Client: My target is uroporphyrinogen-III synthase from Actinomycetota, and my binder is a nanobody.

Target sequence: MNLKKTLIGKLLVITRSLEQSEPLFSELVDLGARVISLPLITIADPLDGGKELEEKAKNFNAYKWVIATSPNGAVRLLKMVEAVGKNHWPKVAAIGGSTAEIFNESGITVDLVPEKTFSEGFLEMFPTPEKEGDKVLLVQAENARPLLYEGLMNTGWDVDKAVAYRNTNTEVETELLLEAKNADAIIFTAPSAVDRYHKLIGAPQPSNAVCIGPITGESARTLGWKVHEAREQSIKDLIEAVIQWSGS

Starting design: QVQLVESGGGLVQPGGSLRLSCAASGITFSESIAGWYRQAPGKQRELVARSYISGSTIYADSVKGRFTISRDNDKSTVYLQMNSLKPEDTAVYYCNIYHFEPGGYIFTPSWGQGTQVTVSS

In silico complex, binder last:
Amino acid sequence: MNLKKTLIGKLLVITRSLEQSEPLFSELVDLGARVISLPLITIADPLDGGKELEEKAKNFNAYKWVIATSPNGAVRLLKMVEAVGKNHWPKVAAIGGSTAEIFNESGITVDLVPEKTFSEGFLEMFPTPEKEGDKVLLVQAENARPLLYEGLMNTGWDVDKAVAYRNTNTEVETELLLEAKNADAIIFTAPSAVDRYHKLIGAPQPSNAVCIGPITGESARTLGWKVHEAREQSIKDLIEAVIQWSGS
Amino acid sequence: QVQLVESGGGLVQPGGSLRLSCAASGITFSESIAGWYRQAPGKQRELVARSYISGSTIYADSVKGRFTISRDNDKSTVYLQMNSLKPEDTAVYYCNIYHFEPGGYIFTPSWGQGTQVTVSS
């Protein structure tokens, strides 16, 4: 065991279940931290059970591009396309490196991975349609913000949306929320977790947030958190950001 | 009350085998990360092996291929099968379980009292 315990005396909230992030929990505890698990978001099937995604996947050849905005969307799209027996893909755009890796691991070439993972940055890099009526399939969560859909429409694309999953709110005990408010920092791995926590507590408490990346960090910063961001969107870099926060 | 009871240590010749067991009580073992650490005289305590809830395992480089960690959630027990033992494996071996505090929300470690393993001709 490494005897350098840089997190002794720190109480940290992780907005994921233990099963979702076992190395994160064990490594923080190895560094001397006490850790609370506060899972806020559960990934569930879409309300229609996947019927819309199935219908769009059966018509997969109609699209010039398919856009996946998250790893969860990519996984569910790949599974559905296989299930309906299609193996000819349109051009693929993936928002985020983790999303692109899902396609690559399945043998699907990704044609566009924007360096900027924000919707606005994606729209700057995404091509305009070559002719009127060119179609794109946008694979998103049930409650996705409309900015990307509207932006693609505004550049002239005929956009089909397909809901691949939904984020659902996990029930949280009042006593657990009280423990979380008294922590030294909260660790966010998704913007939806930031939004959910803020709705439950109504304040940026604890005031320090460590965020997996810039989208999550901006969500927290906008709501008043003091933010430390992981350098890259990995668990290793998230732990490094926690260590840097504790040293500051 | 959390209790960890280790067993299976002892004296063995080089090349021999031992199986360590650690029975846990007072926790929800199926929601725990279980592992083994060791400490030789004058040395720092080091991770030997860890078993995650997912079934994933990790090992120290010095024991890969020789040691196997396993768990039985029904018996709330983690095991360490140690094969091809070497004199440098001589240490006190500690069971380590990361778990939620009973009746609480904080994820915390518990440690066994240790069991001596001696590899000597």
């Amino acid at each position: 065991m490494n005897l350098k315990k840089t997190l002794i005396g720190k109480l940290l909230v992780i907005t994921r279940s233990l099963e979702q992030s076992e190395p994160l929990f064990s490594e923080l505890v190895d560094l001397g931290a006490r850790v609370i698990s506060l899972p806020l978001i559960t990934i569930a099937d879409p309300l229609d059970g996947g019927k819309e995604l199935e219908e769009k996947a059966k018509n997969f050849n109609a699209y010039k591009w398919v856009i996946a905005t998250s790893p969860n969307g990519a996984v569910r799209l790949l599974k559905m396309v296989e299930a309906v027996g299609k193996n000819h893909w349109p051009k693929v755009a993936a928002i985020g490196g983790s999303t692109a890796e899902i396609f690559n691991e399945s043998g699907i070439t990704v044609d566009l991975v924007p360096e900027k993972t924000f919707s606005e940055g994606f729209l700057e890099m995404f091509p305009t349609p070559e002719k009127e009526g060119d179609k794109v399939l946008l694979v998103q969560a049930e409650n996705a913000r409309p900015l990307l859909y509207e932006g693609l429409m505004n550049t002239g694309w005929d956009v089909d949306k397909a809901v691949a999953y939904r984020n659902t709110n996990t029930e949280v005990e009042t006593e657990l929320l009280l423990e979380a408010k008294n922590a030294d920092a909260i660790i966010f791995t998704a913007p939806s977790a930031v939004d959910r926590y803020h709705k439950l507590i109504g304040a940026p408490q604890p005031s320090n947030a460590v965020c997996i990346g810039p989208i999550t960090g901006e969500s927290a910063r906008t709501l008043g958190w003091k933010v430390h961001e992981a350098r890259e969107q990995s668990i290793k870099d998230l732990i490094e950001a926690v260590i840097q926060w504790s040293g500051s | 009350q959390v209790q960890l009871v280790e067993s299976g240590g002892g004296l063995v010749q080089p090349g021999g085998s031992l199986r360590l067991s650690c029975a846990a009580s007072g926790i929800t073992f199926s929601e725990s990360i279980a592992g083994w650490y060791r400490q030789a005289p004058g040395k720092q305590r080091e991770l030997v092996a860890r078993s995650y809830i997912s079934g994933s395992t990790i090992y120290a480089d010095s024991v890969k291929g020789r040691f196997t960690i396993s768990r039985d959630n029904d018996k709330s027990t983690v095991y360490l099968q140690m094969n091809s033992l070497k004199p440098e494996d001589t240490a006190v071996y500690y069971c380590n379980i990361y778990h939620f505090e009973p009746g609480g929300y904080i994820f915390t470690p518990s440690w066994g009292q240790g069991t001596q393993v001696t590899v000597s001709s």

How does it sit?

Consultant: Every structure and binding effect here is computed, not measured. Numbering runs sequentially along each chain. The nanobody lies along the target helix carrying E22, F25, S26, V29 and D30. Its CDR2 meets E22, while its Y37, R50 and Y98 make polar bonds to D30. In CDR3, F107 rests against the target's L18, F25 and V35, pairing its backbone with the strand at V35. The binder's Y105 reaches target residues E173, E175 and L176.

Client: What happens with F to W at position 107?

Consultant: The modelled interaction gets much weaker, and no reliable pose emerges. Phenylalanine occupies a hydrophobic patch between the target's helix and strand, and the larger indole may not fit while keeping the backbone bond to V35. The starting design remains the baseline.

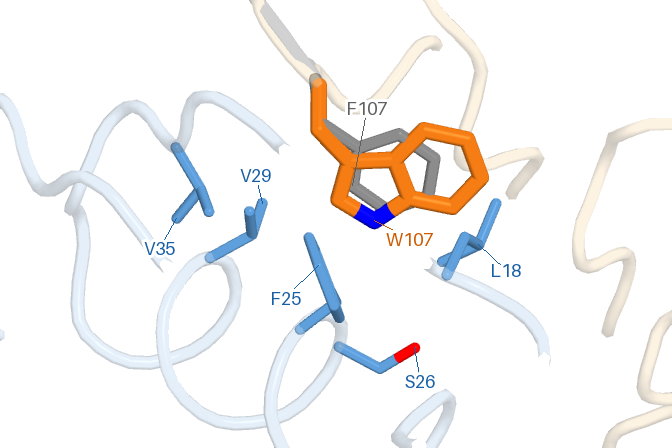
Position 107, F to W, near target L18, F25 and V35, with the old side chain gray, the new one orange and target residues blue. In every panel, a dashed line is a polar contact in that particular model; the text counts only contacts that most of the models share.

Client: And I to L at position 53, Y to F at 105 and I to D at 106?

Consultant: That mutant is predicted to impair binding severely, leaving its placement uncertain. In the baseline, I53 touches the target's L18 and E22, Y105 hydrogen-bonds to E173, and I106 lies against L11 and R34. Losing a hydroxyl or putting a charge beside leucine could each be costly, but the changes cannot be separated.

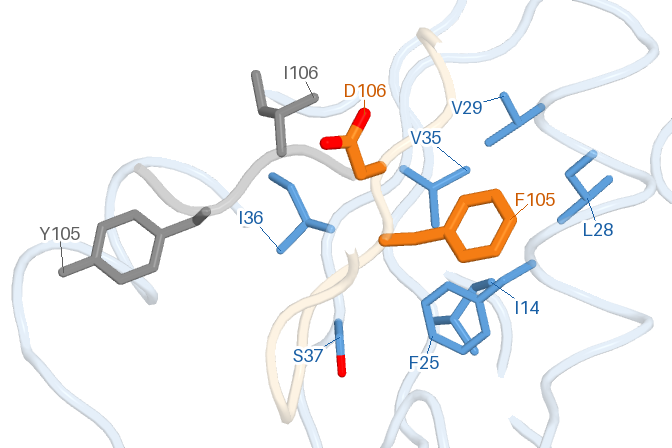
Y to F at 105 and I to D at 106, overlaid on the baseline pose near target V35, I36 and S37.

Client: What about Y to F at position 52, Y to R at 98 and F to W at 107?

Consultant: Predicted binding is again far weaker, without a dependable pose. The binder's Y52 ordinarily leans on the target's E22, and Y98 covers S26 and V29 while bonding to D30. Tryptophan at 107 is damaging alone, so this says little about the other changes.

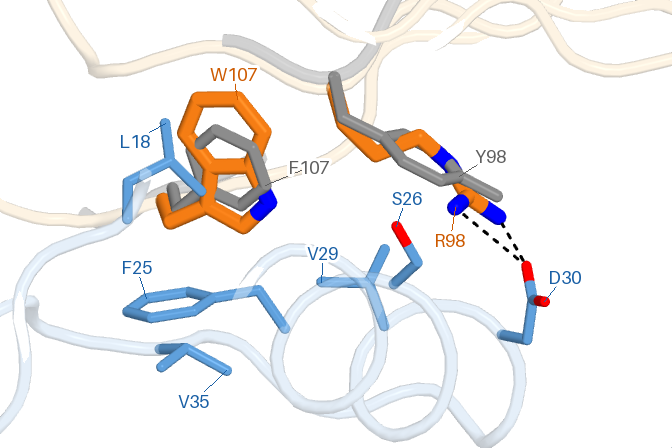
F to W at 107 and Y to R at 98, near target F25, V29 and D30.

Client: Suppose I combine I to H at position 53, Y to N at 105 and F to V at 107.

Consultant: The modelled interaction weakens sharply, and the complex cannot be placed with confidence. Histidine brings polarity next to the target's L18, asparagine removes the ring lying on L176, and valine may be too short to reach F25. Any of these could contribute.

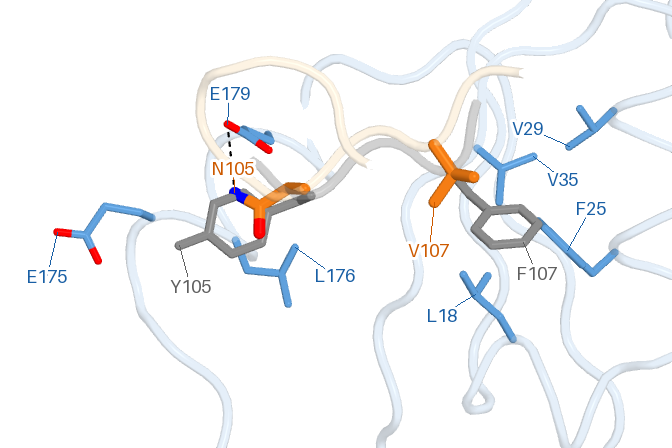
Y to N at 105 and F to V at 107, near target F25, V35 and L176.

Client: How about F to L at position 107 alone?

Consultant: This is predicted to improve binding, and it becomes the baseline. Leucine keeps the target's L18 and F25 and the backbone bond to V35, while trading packing on V35 for V29. Nearby, the binder's Y105 gives up its bond to E173 and pairs its backbone with S37, and both Y105 and I106 meet the target's I36. A smaller, flexible hydrophobe may let the loop settle along the strand.

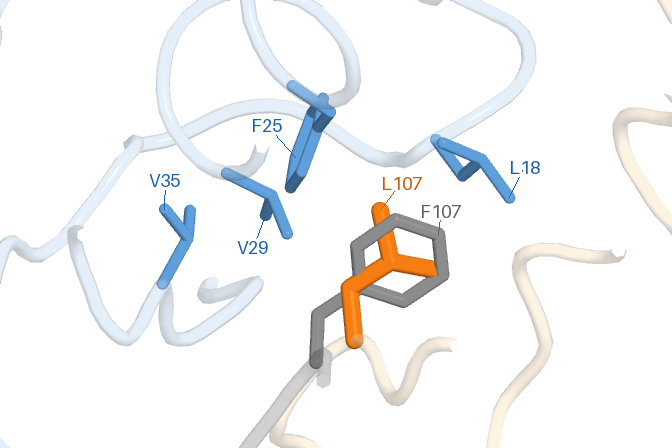
F to L at 107, among target L18, F25, V29 and V35.

Client: From there, what about Y to F at position 52, Y to R at 98 and Y to R at 105?

Consultant: Modelled binding falls steeply, with no trustworthy pose. The mutant removes tyrosine hydroxyls that bond to the target's S26 and D30, from 52 and 98 respectively, and the ring at 105 that lies on I36 and L176. Arginine might seem suited to the nearby acids, but charge matching is apparently not enough in this combination.

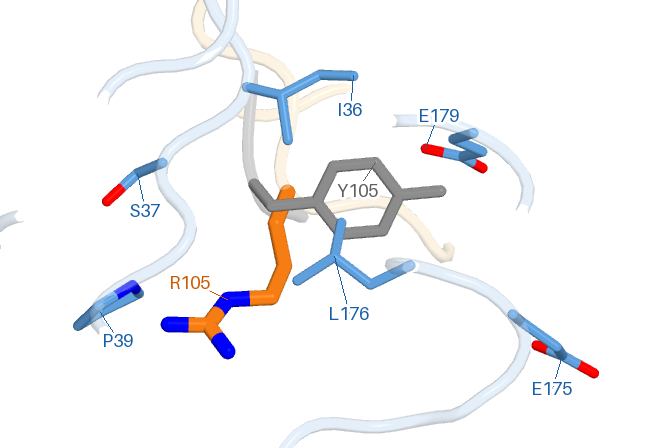
Y to R at 105, near target I36, L176 and E179.

Client: What does P to G at position 109 do?

Consultant: It is predicted to impair binding greatly. Proline sits against the target's V29, which glycine hardly reaches. The binder's Y105 also loses the target's I36 and E179, while the framework gains contacts at the target's N-terminus. Proline may supply both packing and loop stiffness in this baseline.

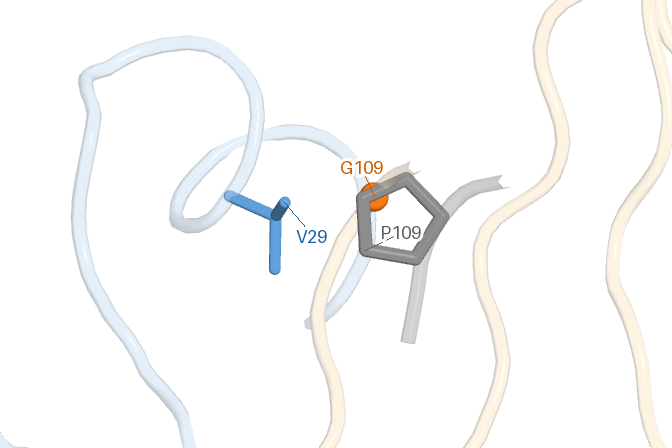
P to G at 109, beside target V29.

Client: And Y to N at position 98?

Consultant: The modelled interaction is essentially unchanged, so the baseline stays. Asparagine only brushes the target's S26 and V29 and lacks tyrosine's bond to D30. The ring therefore seems dispensable, though the contacts don't show why losing it costs so little.

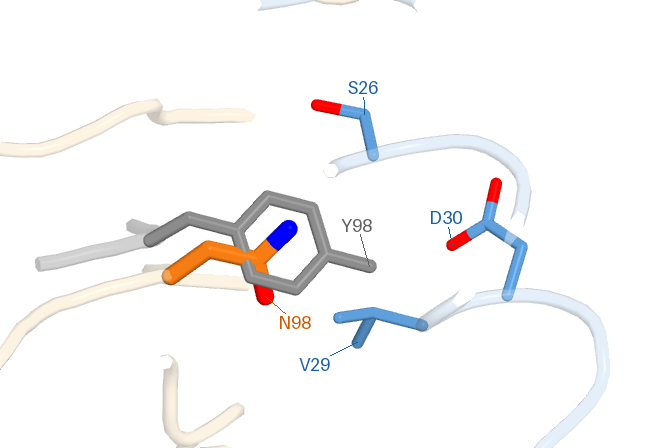
Y to N at 98, near target S26, V29 and D30.

Client: What about Y to L at position 52?

Consultant: The modelled interaction gets far weaker. Tyrosine lies on the target's E22 and P23 and hydrogen-bonds to S26, whereas leucine touches E19 in a shifted pose. The binder's Y37 and R50 both lose D30, with R50 turning to E22. Tyrosine's ring and hydroxyl may help hold the nanobody in register along the helix.

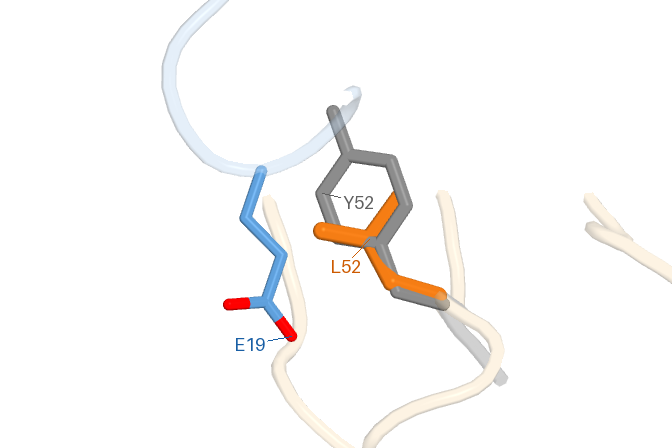
Y to L at 52, near target E19, with the earlier binder overlaid on the mutant's pose.

Client: And L to R at position 107?

Consultant: A large loss of binding is predicted. Arginine keeps the backbone bond to the target's V35 but loses the packing on L18, F25 and V29. The pose moves, and the binder's Y37 and R50 let go of D30. This patch appears to need a nonpolar side chain as well as backbone pairing.

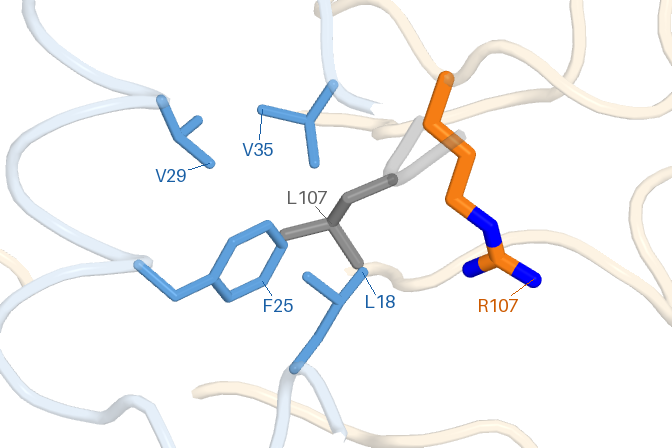
L to R at 107, near target L18, F25, V29 and V35.

Client: Suppose I make Y to N at position 98, H to Y at 99 and P to G at 109 together.

Consultant: The modelled interaction gets stronger, making this mutant the new baseline. N98 now hydrogen-bonds to the target's S26 and D30 and touches V29. G109 only grazes V29, and position 99 has no lasting target contact before or after. The binder's E101 gains a salt bridge to the target's R34, and Y105 regains E173 while leaving I36.

Alone, the change at 98 is neutral and the one at 109 harmful, so context matters. Glycine may let the loop rearrange, or Y99 may reshape it, but no single change can take the credit.

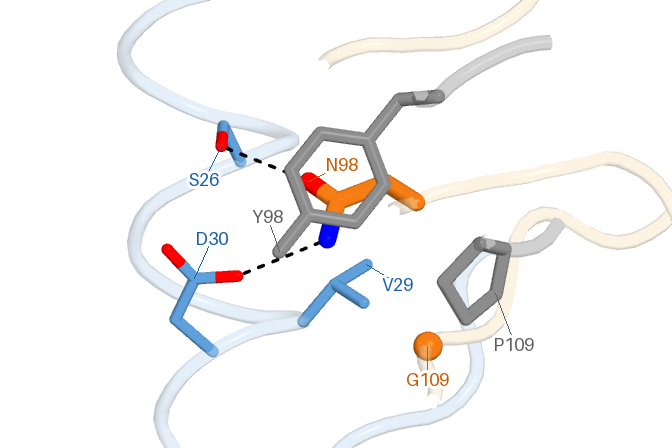
Y to N at 98 and P to G at 109, near target S26, V29 and D30.

Client: What follows from E to S at position 31, N to Q at 98 and L to F at 107?

Consultant: Predicted binding stays about level, and the baseline is kept. Neither residue at 31 holds steady contact with the target. Q98 retains the bonds to the target's S26 and D30 and also reaches the S26 backbone, while F107 adds packing on L18 and V35. The binder's I33 and W111 lose their contacts with S26 and D30, which may offset those gains.

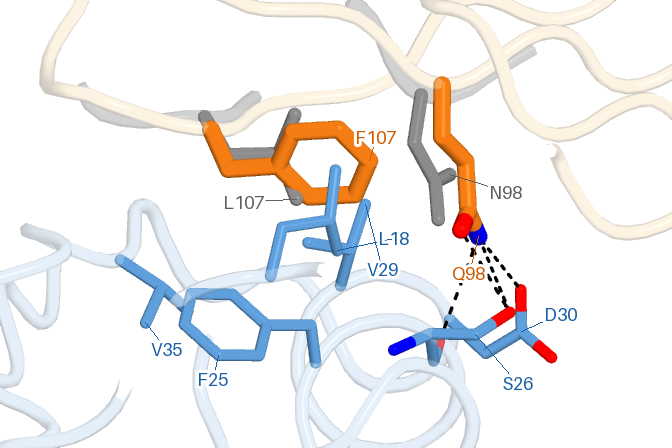
L to F at 107 and N to Q at 98, near target F25, S26, D30 and V35.

Client: How about R to F at position 50, N to R at 96 and Y to F at 105?

Consultant: That is predicted to impair binding heavily. R50's bonds to the target's S26 and D30 disappear, and F50 lies against E22 in a displaced pose. R96 forms a salt bridge with D30, which N96 scarcely touches, yet the binder's Y37 loses its hold there. F105 stays on the target's E175 and L176 but cannot bond to E173. Relocating the positive charge may be no substitute for R50, though the changes are confounded.

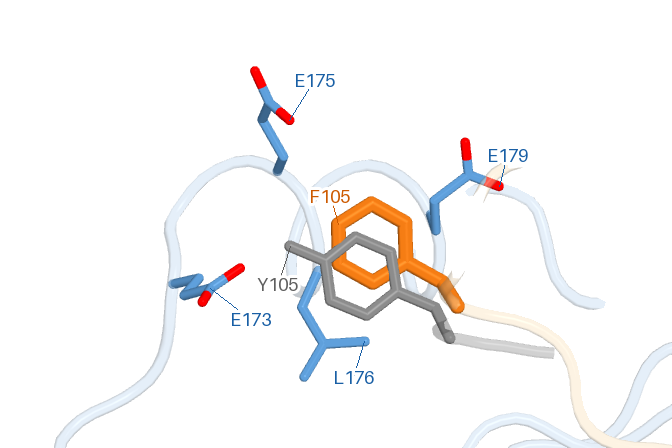
Y to F at 105, near target E173, E175, L176 and E179.

Client: And R to V at position 50, Y to R at 52 and N to W at 96?

Consultant: The modelled interaction becomes much weaker, and no pose is convincing. The mutant removes the arginine paired with the target's D30 and the ring on E22 and P23, while adding bulk near D30. Each is a plausible cause, and none is isolated.

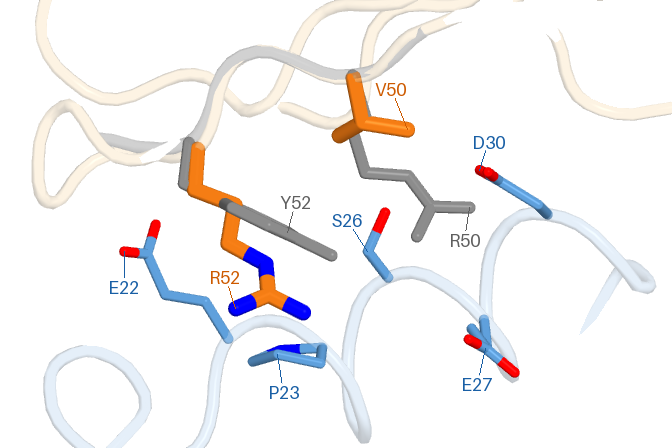
Y to R at 52 and R to V at 50, overlaid on the baseline pose near target E22, P23, S26 and D30.

Client: What about I to F at position 33, N to H at 98 and Y to H at 105?

Consultant: This is predicted to impair binding, though less drastically. F33, in CDR1, extends from the target's S26 to L18 and E22. H98 keeps the bond to D30 but loses the one to S26, and H105 keeps E173 while adding a bond to E179. With so much contact retained or gained, the contacts don't readily explain the decline.

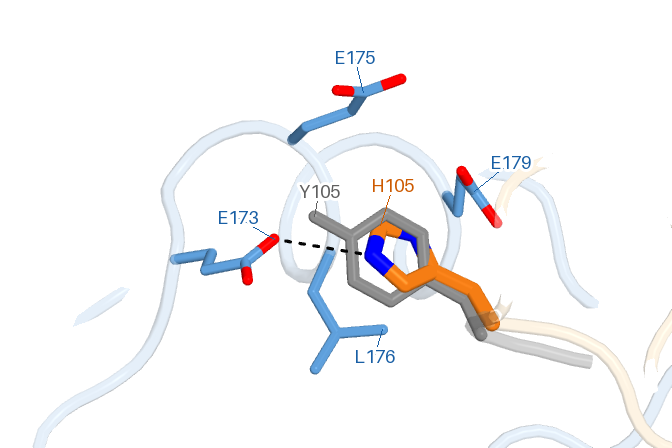
Y to H at 105, near target E173, E175, L176 and E179.

Client: Which design comes out best overall?

Consultant: The one carrying Y to N at position 98, H to Y at 99, F to L at 107 and P to G at 109. Its predicted binding is far stronger than the starting design's, and its interface is modelled with confidence.

Final design: QVQLVESGGGLVQPGGSLRLSCAASGITFSESIAGWYRQAPGKQRELVARSYISGSTIYADSVKGRFTISRDNDKSTVYLQMNSLKPEDTAVYYCNINYFEPGGYILTGSWGQGTQVTVSS

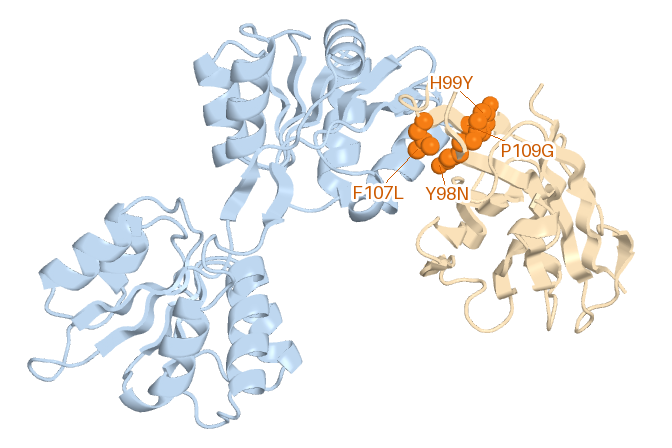
The whole final complex, with the target pale blue, the binder pale orange and side chains that differ from the start as orange spheres.

Client: So what does this target want from a binder?

Consultant: The predictions favor a medium-sized hydrophobe at binder position 107, against the target's F25 and V29, with its backbone paired to V35. Leucine does best as a single change, phenylalanine is workable, and tryptophan and arginine are to be avoided. They also favor tyrosine over leucine at 52, lying on the target's E22 and P23.

Around the target's S26 and D30, the preferred design uses a polar network of Y37, R50 and an amide at 98. It also keeps I106 on the target's strand, E101 paired with R34, and Y105 reaching E173 and L176. Every mutant replacing R50 or Y105 has weaker predicted binding, though always alongside other changes. Glycine at 109 is favored only together with N98 and Y99. Above all, the predictions argue against changes that pull the binder's Y37 and R50 away from D30, even when new contacts form elsewhere.